# Mutations in a minibinder designed against Gp9

The target is Gp9, with the sequence: MIIENKGDYVRFLGKVRLVPGTNNIDNEHAEELEQALKHPLNIHLIESDELKVPDNFHQDSSLNDFNATKAALLVKDTFDLGALNEFLAEETTNGNRKTVIDAINKQIESISNPPQEERYVPEEDFGK

The starting minibinder has the sequence: SSRAMRRLAREAERIAEEYIRAVEEGGPREVRRARRRALRGVKRFLERNPDADEILREIFMEGLIDSITYNTVMNFLHEYIASQ

The predicted pose of the binder on its target:
């Protein structure tokens, strides 16, 4: 199932670990997630858009439940290589959408070989 | 696992306890007050423990705090860090 953690730090719902960005969580965790999200502070995270969760945890949600544009956006917000490899396998087997496959491969490459473009560097401080 | 880790876990619980209680049982004024105190608490926790993020994860993984406490303290910690 697709769960989005909009924070820049790890969160937990019960024992379920959510890294920053898009997470692909096995449906075996559905009851634990549902119980954890009964707590007011976890509900608050959903209401404040800090977490995005499926409407039904017992229904297998996947990247194929989203149109190609939204699927590509979810992929661009995925930083877990394991999740990206699962998305690639699922997309090549089921949807086989070229734009989504290209987005997944681009995201894998970006994480594996981070952009080496010049960042802002205080090159003006050469006297140091 | 250590006595030091249990003391740090109790400190994390104290940081989050007033805020959690204020959200569950209090009104807007109690929540605002508890939020300010939690931010001061995470500031002190970070000053004493520069690796606070890793410590809080370890305390949670050892079962010394629950996920509500962990998420609450982490949310305030990262809010404080972002404000610097």
């Amino acid at each position: 199932m697709i769960i989005e953690n909009k924070g820049d730090y790890v969160r937990f719902l019960g024992k379920v670990r959510l890294v920053p960005g898009t997470n692909n969580i096995d449906n075996e965790h559905a009851e634990e997630l549902e119980q954890a999200l009964k707590h007011p502070l976890n509900i608050h995270l959903i209401e404040s858009d800090e977490l995005k969760v499926p409407d039904n945890f017992h229904q297998d949600s996947s990247l194929n439940d989203f149109n190609a544009t939204k699927a590509a956006l979810l992929v661009k917000d995925t930083f877990d290589l394991g999740a990206l490899n699962e998305f690639l396998a699922e997309e090549t087997t089921n949807g086989n959408r070229k734009t989504v496959i290209d987005a997944i491969n681009k995201q894998i490459e970006s994480i594996s070989n981070p952009p080496q473009e010049e960042r802002y560097v205080p090159e003006e401080d050469f006297g140091k | 696992s250590s006595r030091a880790m249990r003391r740090l876990a109790r400190e994390a619980e104290r940081i989050a306890e007033e805020y959690i209680r204020a959200v569950e049982e209090g009104g807007p004024r109690e929540v605002r007050r508890a939020r300010r105190r939690a931010l001061r608490g995470v500031k002190r926790f970070l000053e004493r423990n520069p690796d606070a993020d890793e410590i809080l994860r370890e305390i949670f993984m050892e079962g010394l705090i629950d996920s509500i406490t962990y998420n609450t303290v982490m949310n305030f910690l990262h809010e404080y860090i972002a404000s610097q």

All structures and binding effects described here are predicted by computation, and none is an experimental measurement.

## 1. Candidate F60->W

Binder F60, in helix 3, packs against target F12 and is replaced with tryptophan. Predicted binding is much weaker than for the starting design, which remains the baseline. No reliable bound arrangement emerges, so new contacts cannot be assigned. The larger indole ring may not fit the space beside target F12.

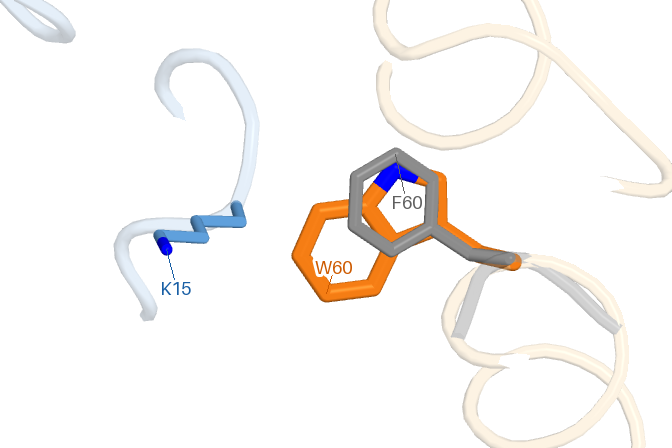
F60->W is shown near target K15, with the old binder laid onto the new pose, the old side chain gray, the new one orange and the target residue blue. Each close-up shows one of several predicted models, with close polar atoms joined by dashes; the text follows the consensus of the predictions, so the two can differ.

## 2. Candidate F60->G, N71->V

Binder F60, which contacts target F12, becomes glycine, while N71 in helix 4, which hydrogen-bonds to the F12 backbone, becomes valine. The pair is expected to reduce affinity sharply and is not kept. The binder's placement is uncertain. Glycine offers no side chain for packing and valine's cannot form hydrogen bonds, so either loss could be responsible.

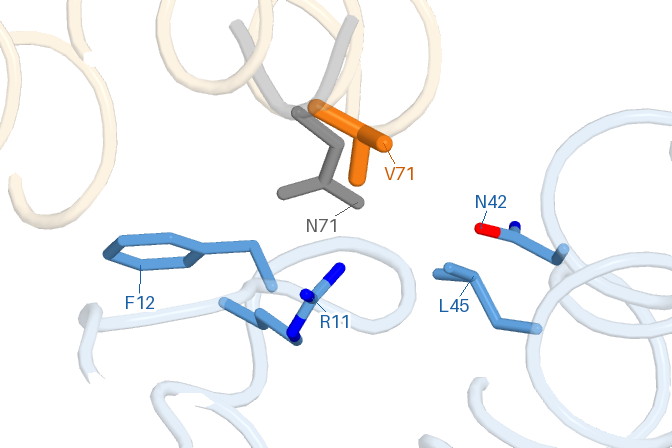
N71->V is shown with target R11, F12, N42 and L45.

## 3. Candidate R36->E, H78->Q

Glutamate replaces R36 in binder helix 2, which has no persistent target contact, and glutamine replaces H78 in helix 4, which rests against target Y9. This candidate ranks lower, and the baseline stands. The modelled complex is too uncertain to show why, although losing the ring against Y9 or reversing a charge on helix 2 could each contribute.

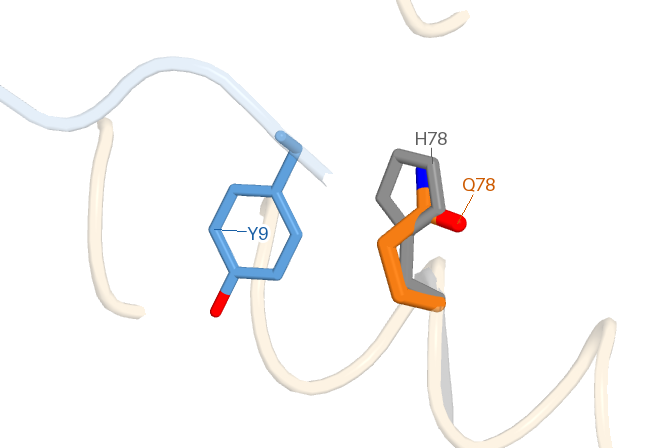
H78->Q is shown beside target Y9, with the old binder superimposed on the new pose.

## 4. Candidate S67->N, H78->Y

In binder helix 4, S67 lies against target F12 and G14 and becomes asparagine, while H78, next to target Y9, becomes tyrosine. Together they are predicted to diminish binding greatly, and both are dropped. There is no dependable pose to inspect. Both side chains grow, so crowding at either site is plausible.

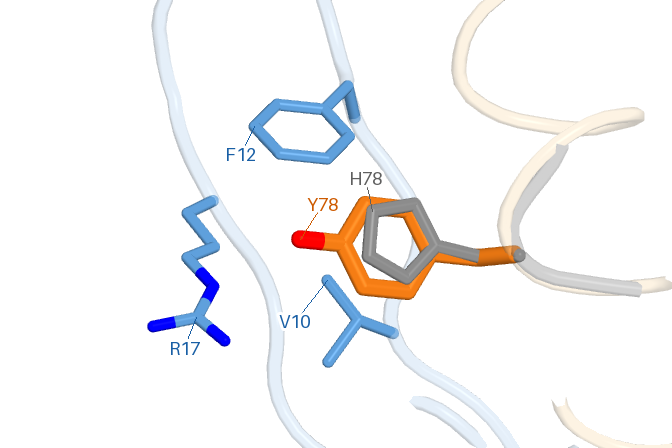
H78->Y is shown with target V10, F12 and R17, with the old binder overlaid on the new pose.

## 5. Candidate V23->L, S67->Q

V23 in binder helix 1, which touches target L41, changes to leucine, and binder S67, against target F12 and G14, changes to glutamine. The candidate ranks far lower and is set aside. Its docking is unresolved. Glutamine may be too long for the space that serine occupies, but the bulkier leucine could also be at fault.

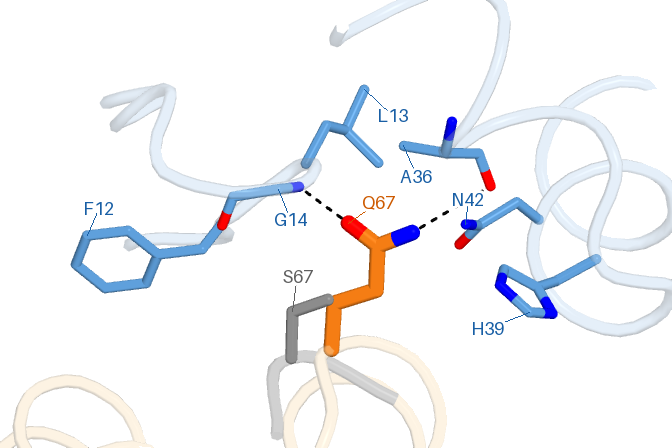
S67->Q is shown among target F12, L13, G14, A36, H39 and N42.

## 6. Candidate I68->N, H78->I

Binder I68, which packs from helix 4 against target H39, becomes asparagine, and binder H78 trades the ring it holds against target Y9 for isoleucine. The combination is predicted to be very harmful, leaving the baseline unchanged. No trustworthy complex results. The cause may be lost nonpolar packing at H39, a poorer fit against Y9, or both.

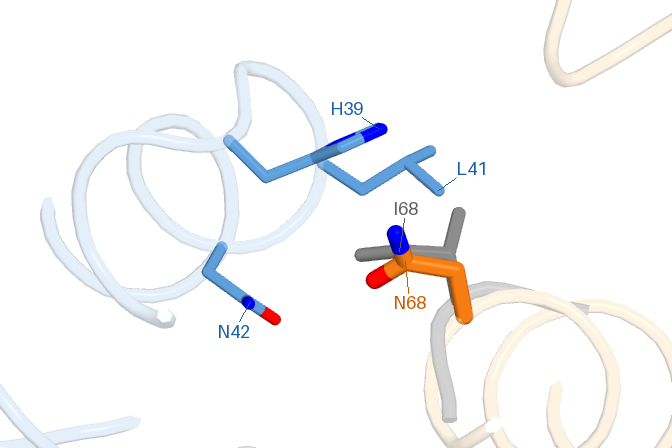
I68->N is shown with target H39, L41 and N42.

## 7. Candidate N75->K

Lysine replaces N75 in binder helix 4, where asparagine hydrogen-bonds to target Y9 and R11. This mutation is expected to enhance affinity greatly, and the candidate becomes the baseline.

K75 exchanges those hydrogen bonds for a salt bridge with target E50, suggesting that a long, positive side chain pays off by reaching this carboxylate. Other contacts shift and may contribute: binder Y19, V23 and E24 gain packing against target L41, H44 and P40, respectively, while binder M61 loses target F12 and binder S67 loses target G14.

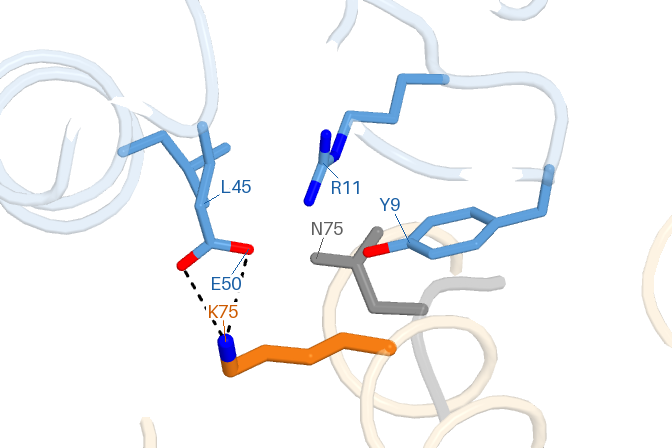
N75->K is shown with target Y9, R11, L45 and E50.

## 8. Candidate R57->E

R57 in binder helix 3 makes no lasting contact with the target and is changed to glutamate. Predicted binding is stronger, so E57 joins K75 in the baseline.

E57 forms a salt bridge with target R17 and packs against target F12. Binder M61 regains its contact with F12, while binder H78 loses a hydrogen bond that it makes to target D8 in the preceding baseline. The gain probably comes from placing a complementary charge near R17, which would tend to repel an arginine.

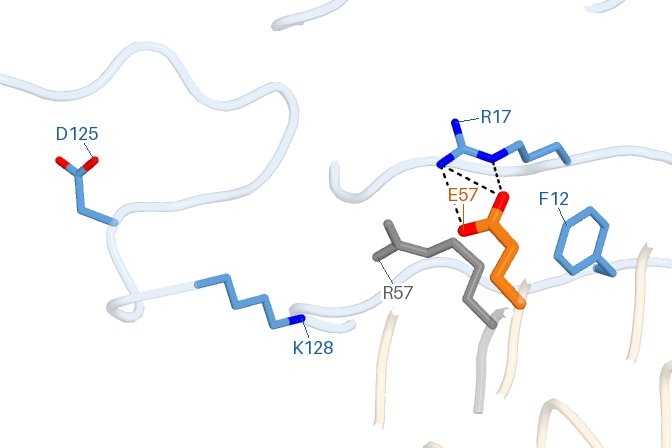
R57->E is shown with target F12, R17, D125 and K128.

## 9. Candidate F60->I, Y70->F

Binder F60, against target F12, becomes isoleucine. Y70 in helix 4, which also touches F12 and hydrogen-bonds to the backbone of target V10, becomes phenylalanine. The pair is predicted to boost binding, and both mutations are carried forward.

I60 still contacts F12, and F70 packs against V10 and F12 without the hydrogen bond. Binder S67 gains a hydrogen bond to the target G14 backbone, whereas binder I20 and E57 lose their packing against target L41 and F12, respectively. The nonpolar side chains may settle better around F12, though neither mutation can be credited alone.

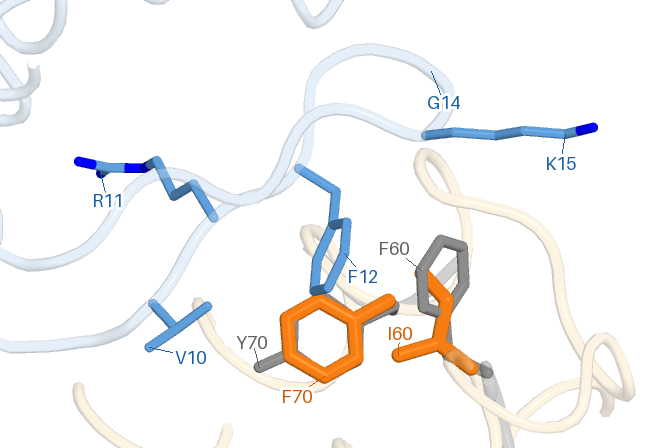
Y70->F and F60->I are shown with target V10, R11, F12, G14 and K15.

## 10. Candidate S67->F

Phenylalanine replaces binder S67, which now packs against target F12 and G14 and hydrogen-bonds to the G14 backbone. The mutation is expected to reduce affinity and is not adopted.

F67 touches target F12, L13, G14 and A36, and binder Y19 and I20 pick up contacts with target L41, but the hydrogen bond is gone. Broader packing apparently does not make up for losing a small polar side chain that fits close to the target backbone.

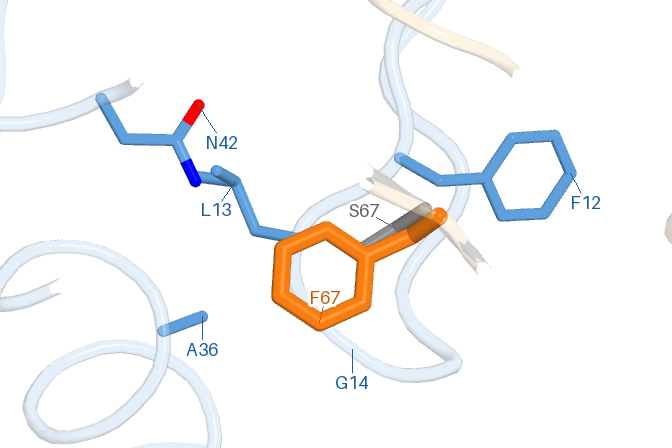
S67->F is shown with target F12, L13, G14, A36 and N42.

## 11. Candidate I20->V, S67->V

Valine replaces both I20 in binder helix 1, which only grazes target H39 and L41, and binder S67, which touches target F12 and hydrogen-bonds to target G14. Predicted binding is much weaker, so the baseline is retained.

V20 packs against L41, and V67 contacts F12 and G14 without a hydrogen bond. Binder N71 also loses its packing against target R11. A branched, nonpolar residue may suit position 67 poorly, in line with the earlier substitutions there, but an effect of V20 cannot be excluded.

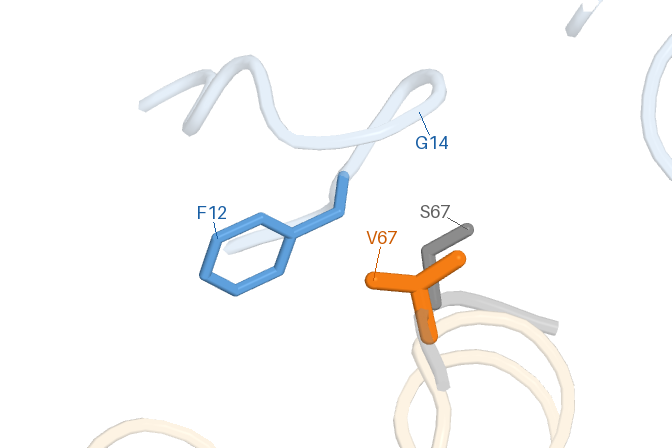
S67->V is shown beside target F12 and G14.

## 12. Candidate E24->F, N71->Y

E24 in binder helix 1, which touches and hydrogen-bonds to target H39, becomes phenylalanine. Binder N71, which lies against target R11 and hydrogen-bonds to the target F12 backbone, becomes tyrosine. The candidate ranks far lower and is discarded.

No convincing binding mode is found. As with candidate 2, disruption of the N71 hydrogen bond is a plausible cause, but in both cases a second mutation clouds the interpretation.

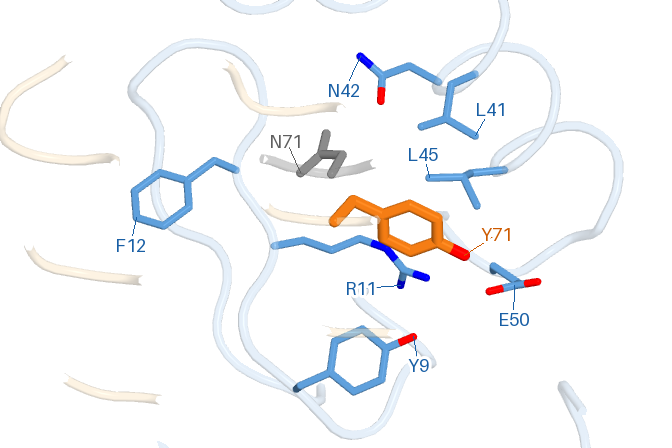
N71->Y is shown among target Y9, R11, F12, L41, N42, L45 and E50.

## 13. Candidate E24->S

Binder E24, the hydrogen-bond partner of target H39, is shortened to serine. The change is predicted to be harmless but offers no clear gain, and the baseline keeps E24. S24 has no consistent target contact, while binder I20 regains packing against target L41. The glutamate's interaction with H39 thus seems either minor or readily offset.

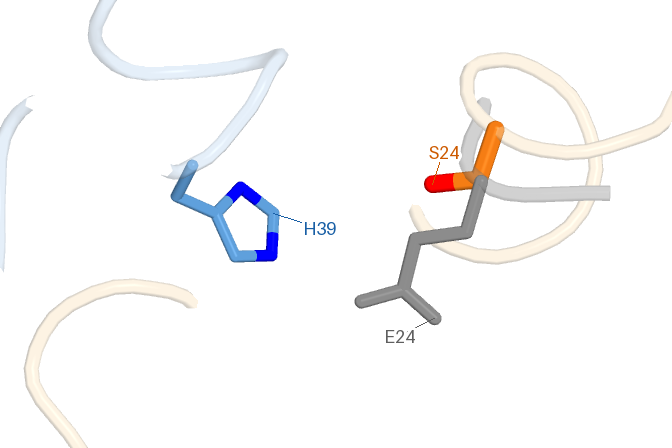
E24->S is shown with target H39.

## 14. Candidate I60->M

Methionine replaces binder I60, which sits against target F12. Predicted binding is about the same, and I60 stays. M60 preserves the F12 contact, which suggests that the site accepts moderately sized hydrophobic side chains of differing shapes, with tryptophan perhaps exceeding the available room.

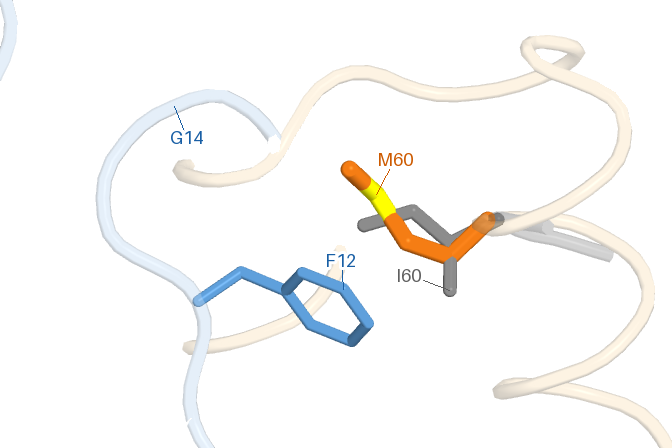
I60->M is shown with target F12 and G14.

## 15. Candidate E24->Q

Binder E24, which packs against and hydrogen-bonds to target H39, becomes its neutral counterpart, glutamine. The candidate ranks about level with the baseline and does not replace it. Q24 only brushes target H39 and P40, and binder I20 again packs against target L41. As with serine, the negative charge and hydrogen bond appear dispensable.

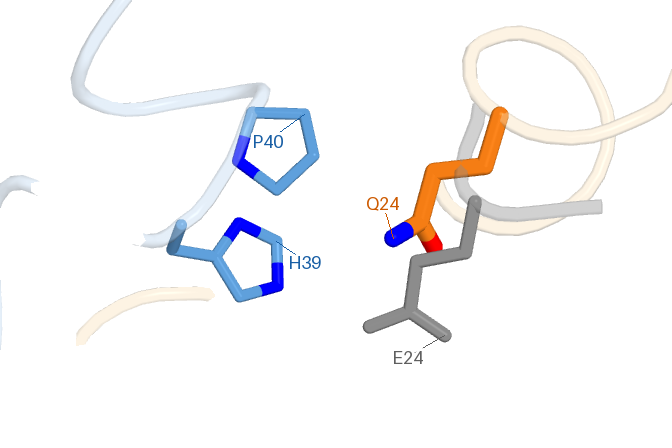
E24->Q is shown with target H39 and P40.

## 16. Candidate M74->R

M74 in binder helix 4 rests against target Y9 and is changed to arginine. This is predicted to diminish binding, so methionine is retained. R74 still packs against Y9, and the contacts do not explain the decline. One possibility is that a charged group is less favorable than methionine's nonpolar chain at this site.

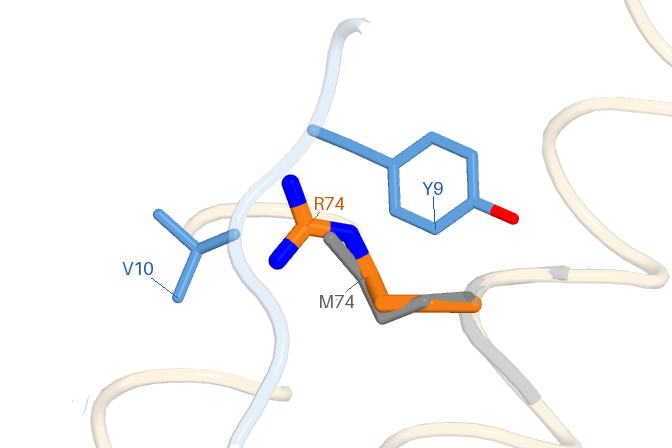
M74->R is shown with target Y9 and V10.

## 17. Candidate E57->W

Tryptophan replaces binder E57, which in the baseline touches target V10 and forms a salt bridge with target R17. The mutation is expected to reduce affinity substantially and is not kept.

W57 packs against target F12, R17 and E124, and binder Y19 gains contact with target L41. However, the salt bridge disappears, as does the hydrogen bond from binder S67 to target G14. Those polar interactions are probably worth more than the added aromatic packing.

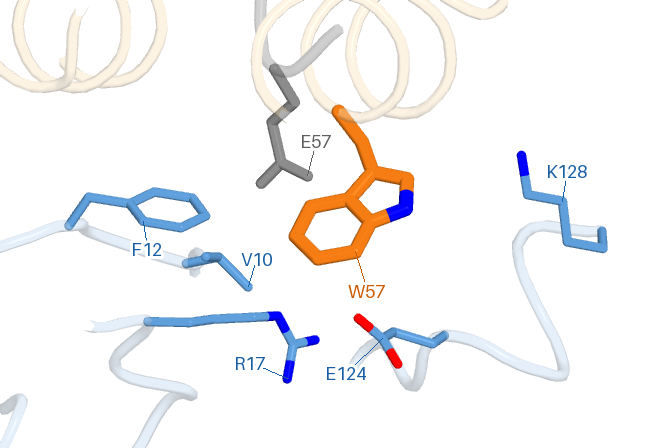
E57->W is shown with target V10, F12, R17, E124 and K128.

## Final design and predicted preferences of Gp9

The best design overall is candidate 9, which carries R57->E, F60->I, Y70->F and N75->K. It ranks far higher than the starting design, and its interface is modelled with confidence.

Its sequence is: SSRAMRRLAREAERIAEEYIRAVEEGGPREVRRARRRALRGVKRFLERNPDADEILEEIIMEGLIDSITFNTVMKFLHEYIASQ

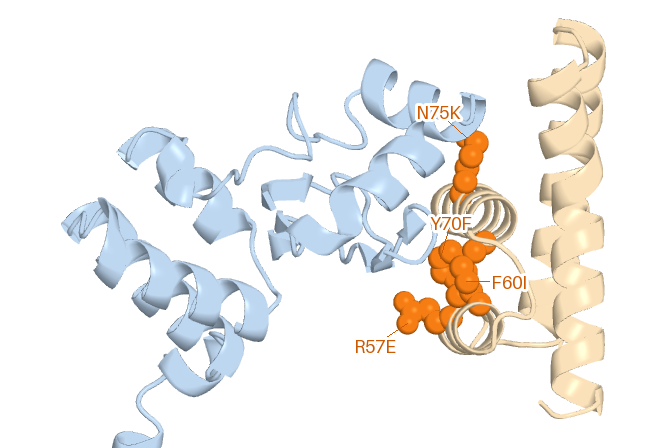
The whole final complex is shown with the target pale blue, the binder pale orange and the side chains that differ from the start as orange spheres.

The predictions favor an interface carried by binder helix 4, with support from helix 3 and nonpolar packing around target Y9, V10 and F12. On the binder, this means isoleucine or methionine at 60, phenylalanine at 70 (introduced only alongside I60) and methionine over arginine at 74. The clearest individual gains come from complementary charges: lysine at 75, which reaches target E50 when introduced, although that bridge is not among the final design's contacts, and glutamate at 57 opposite target R17.

The predictions also favor keeping binder S67 and N71, compact polar residues that hydrogen-bond to the target backbone at G14 and F12. Binder V23, I68 and H78 add packing against target L41, H39 and Y9, respectively, but the evidence for these, as for N71, comes only from paired mutations. Binder position 24 is more permissive, accepting serine or glutamine. The changes to avoid in the binder are tryptophan at 57 or 60 and larger residues at 67, even where the extra bulk touches more of the target.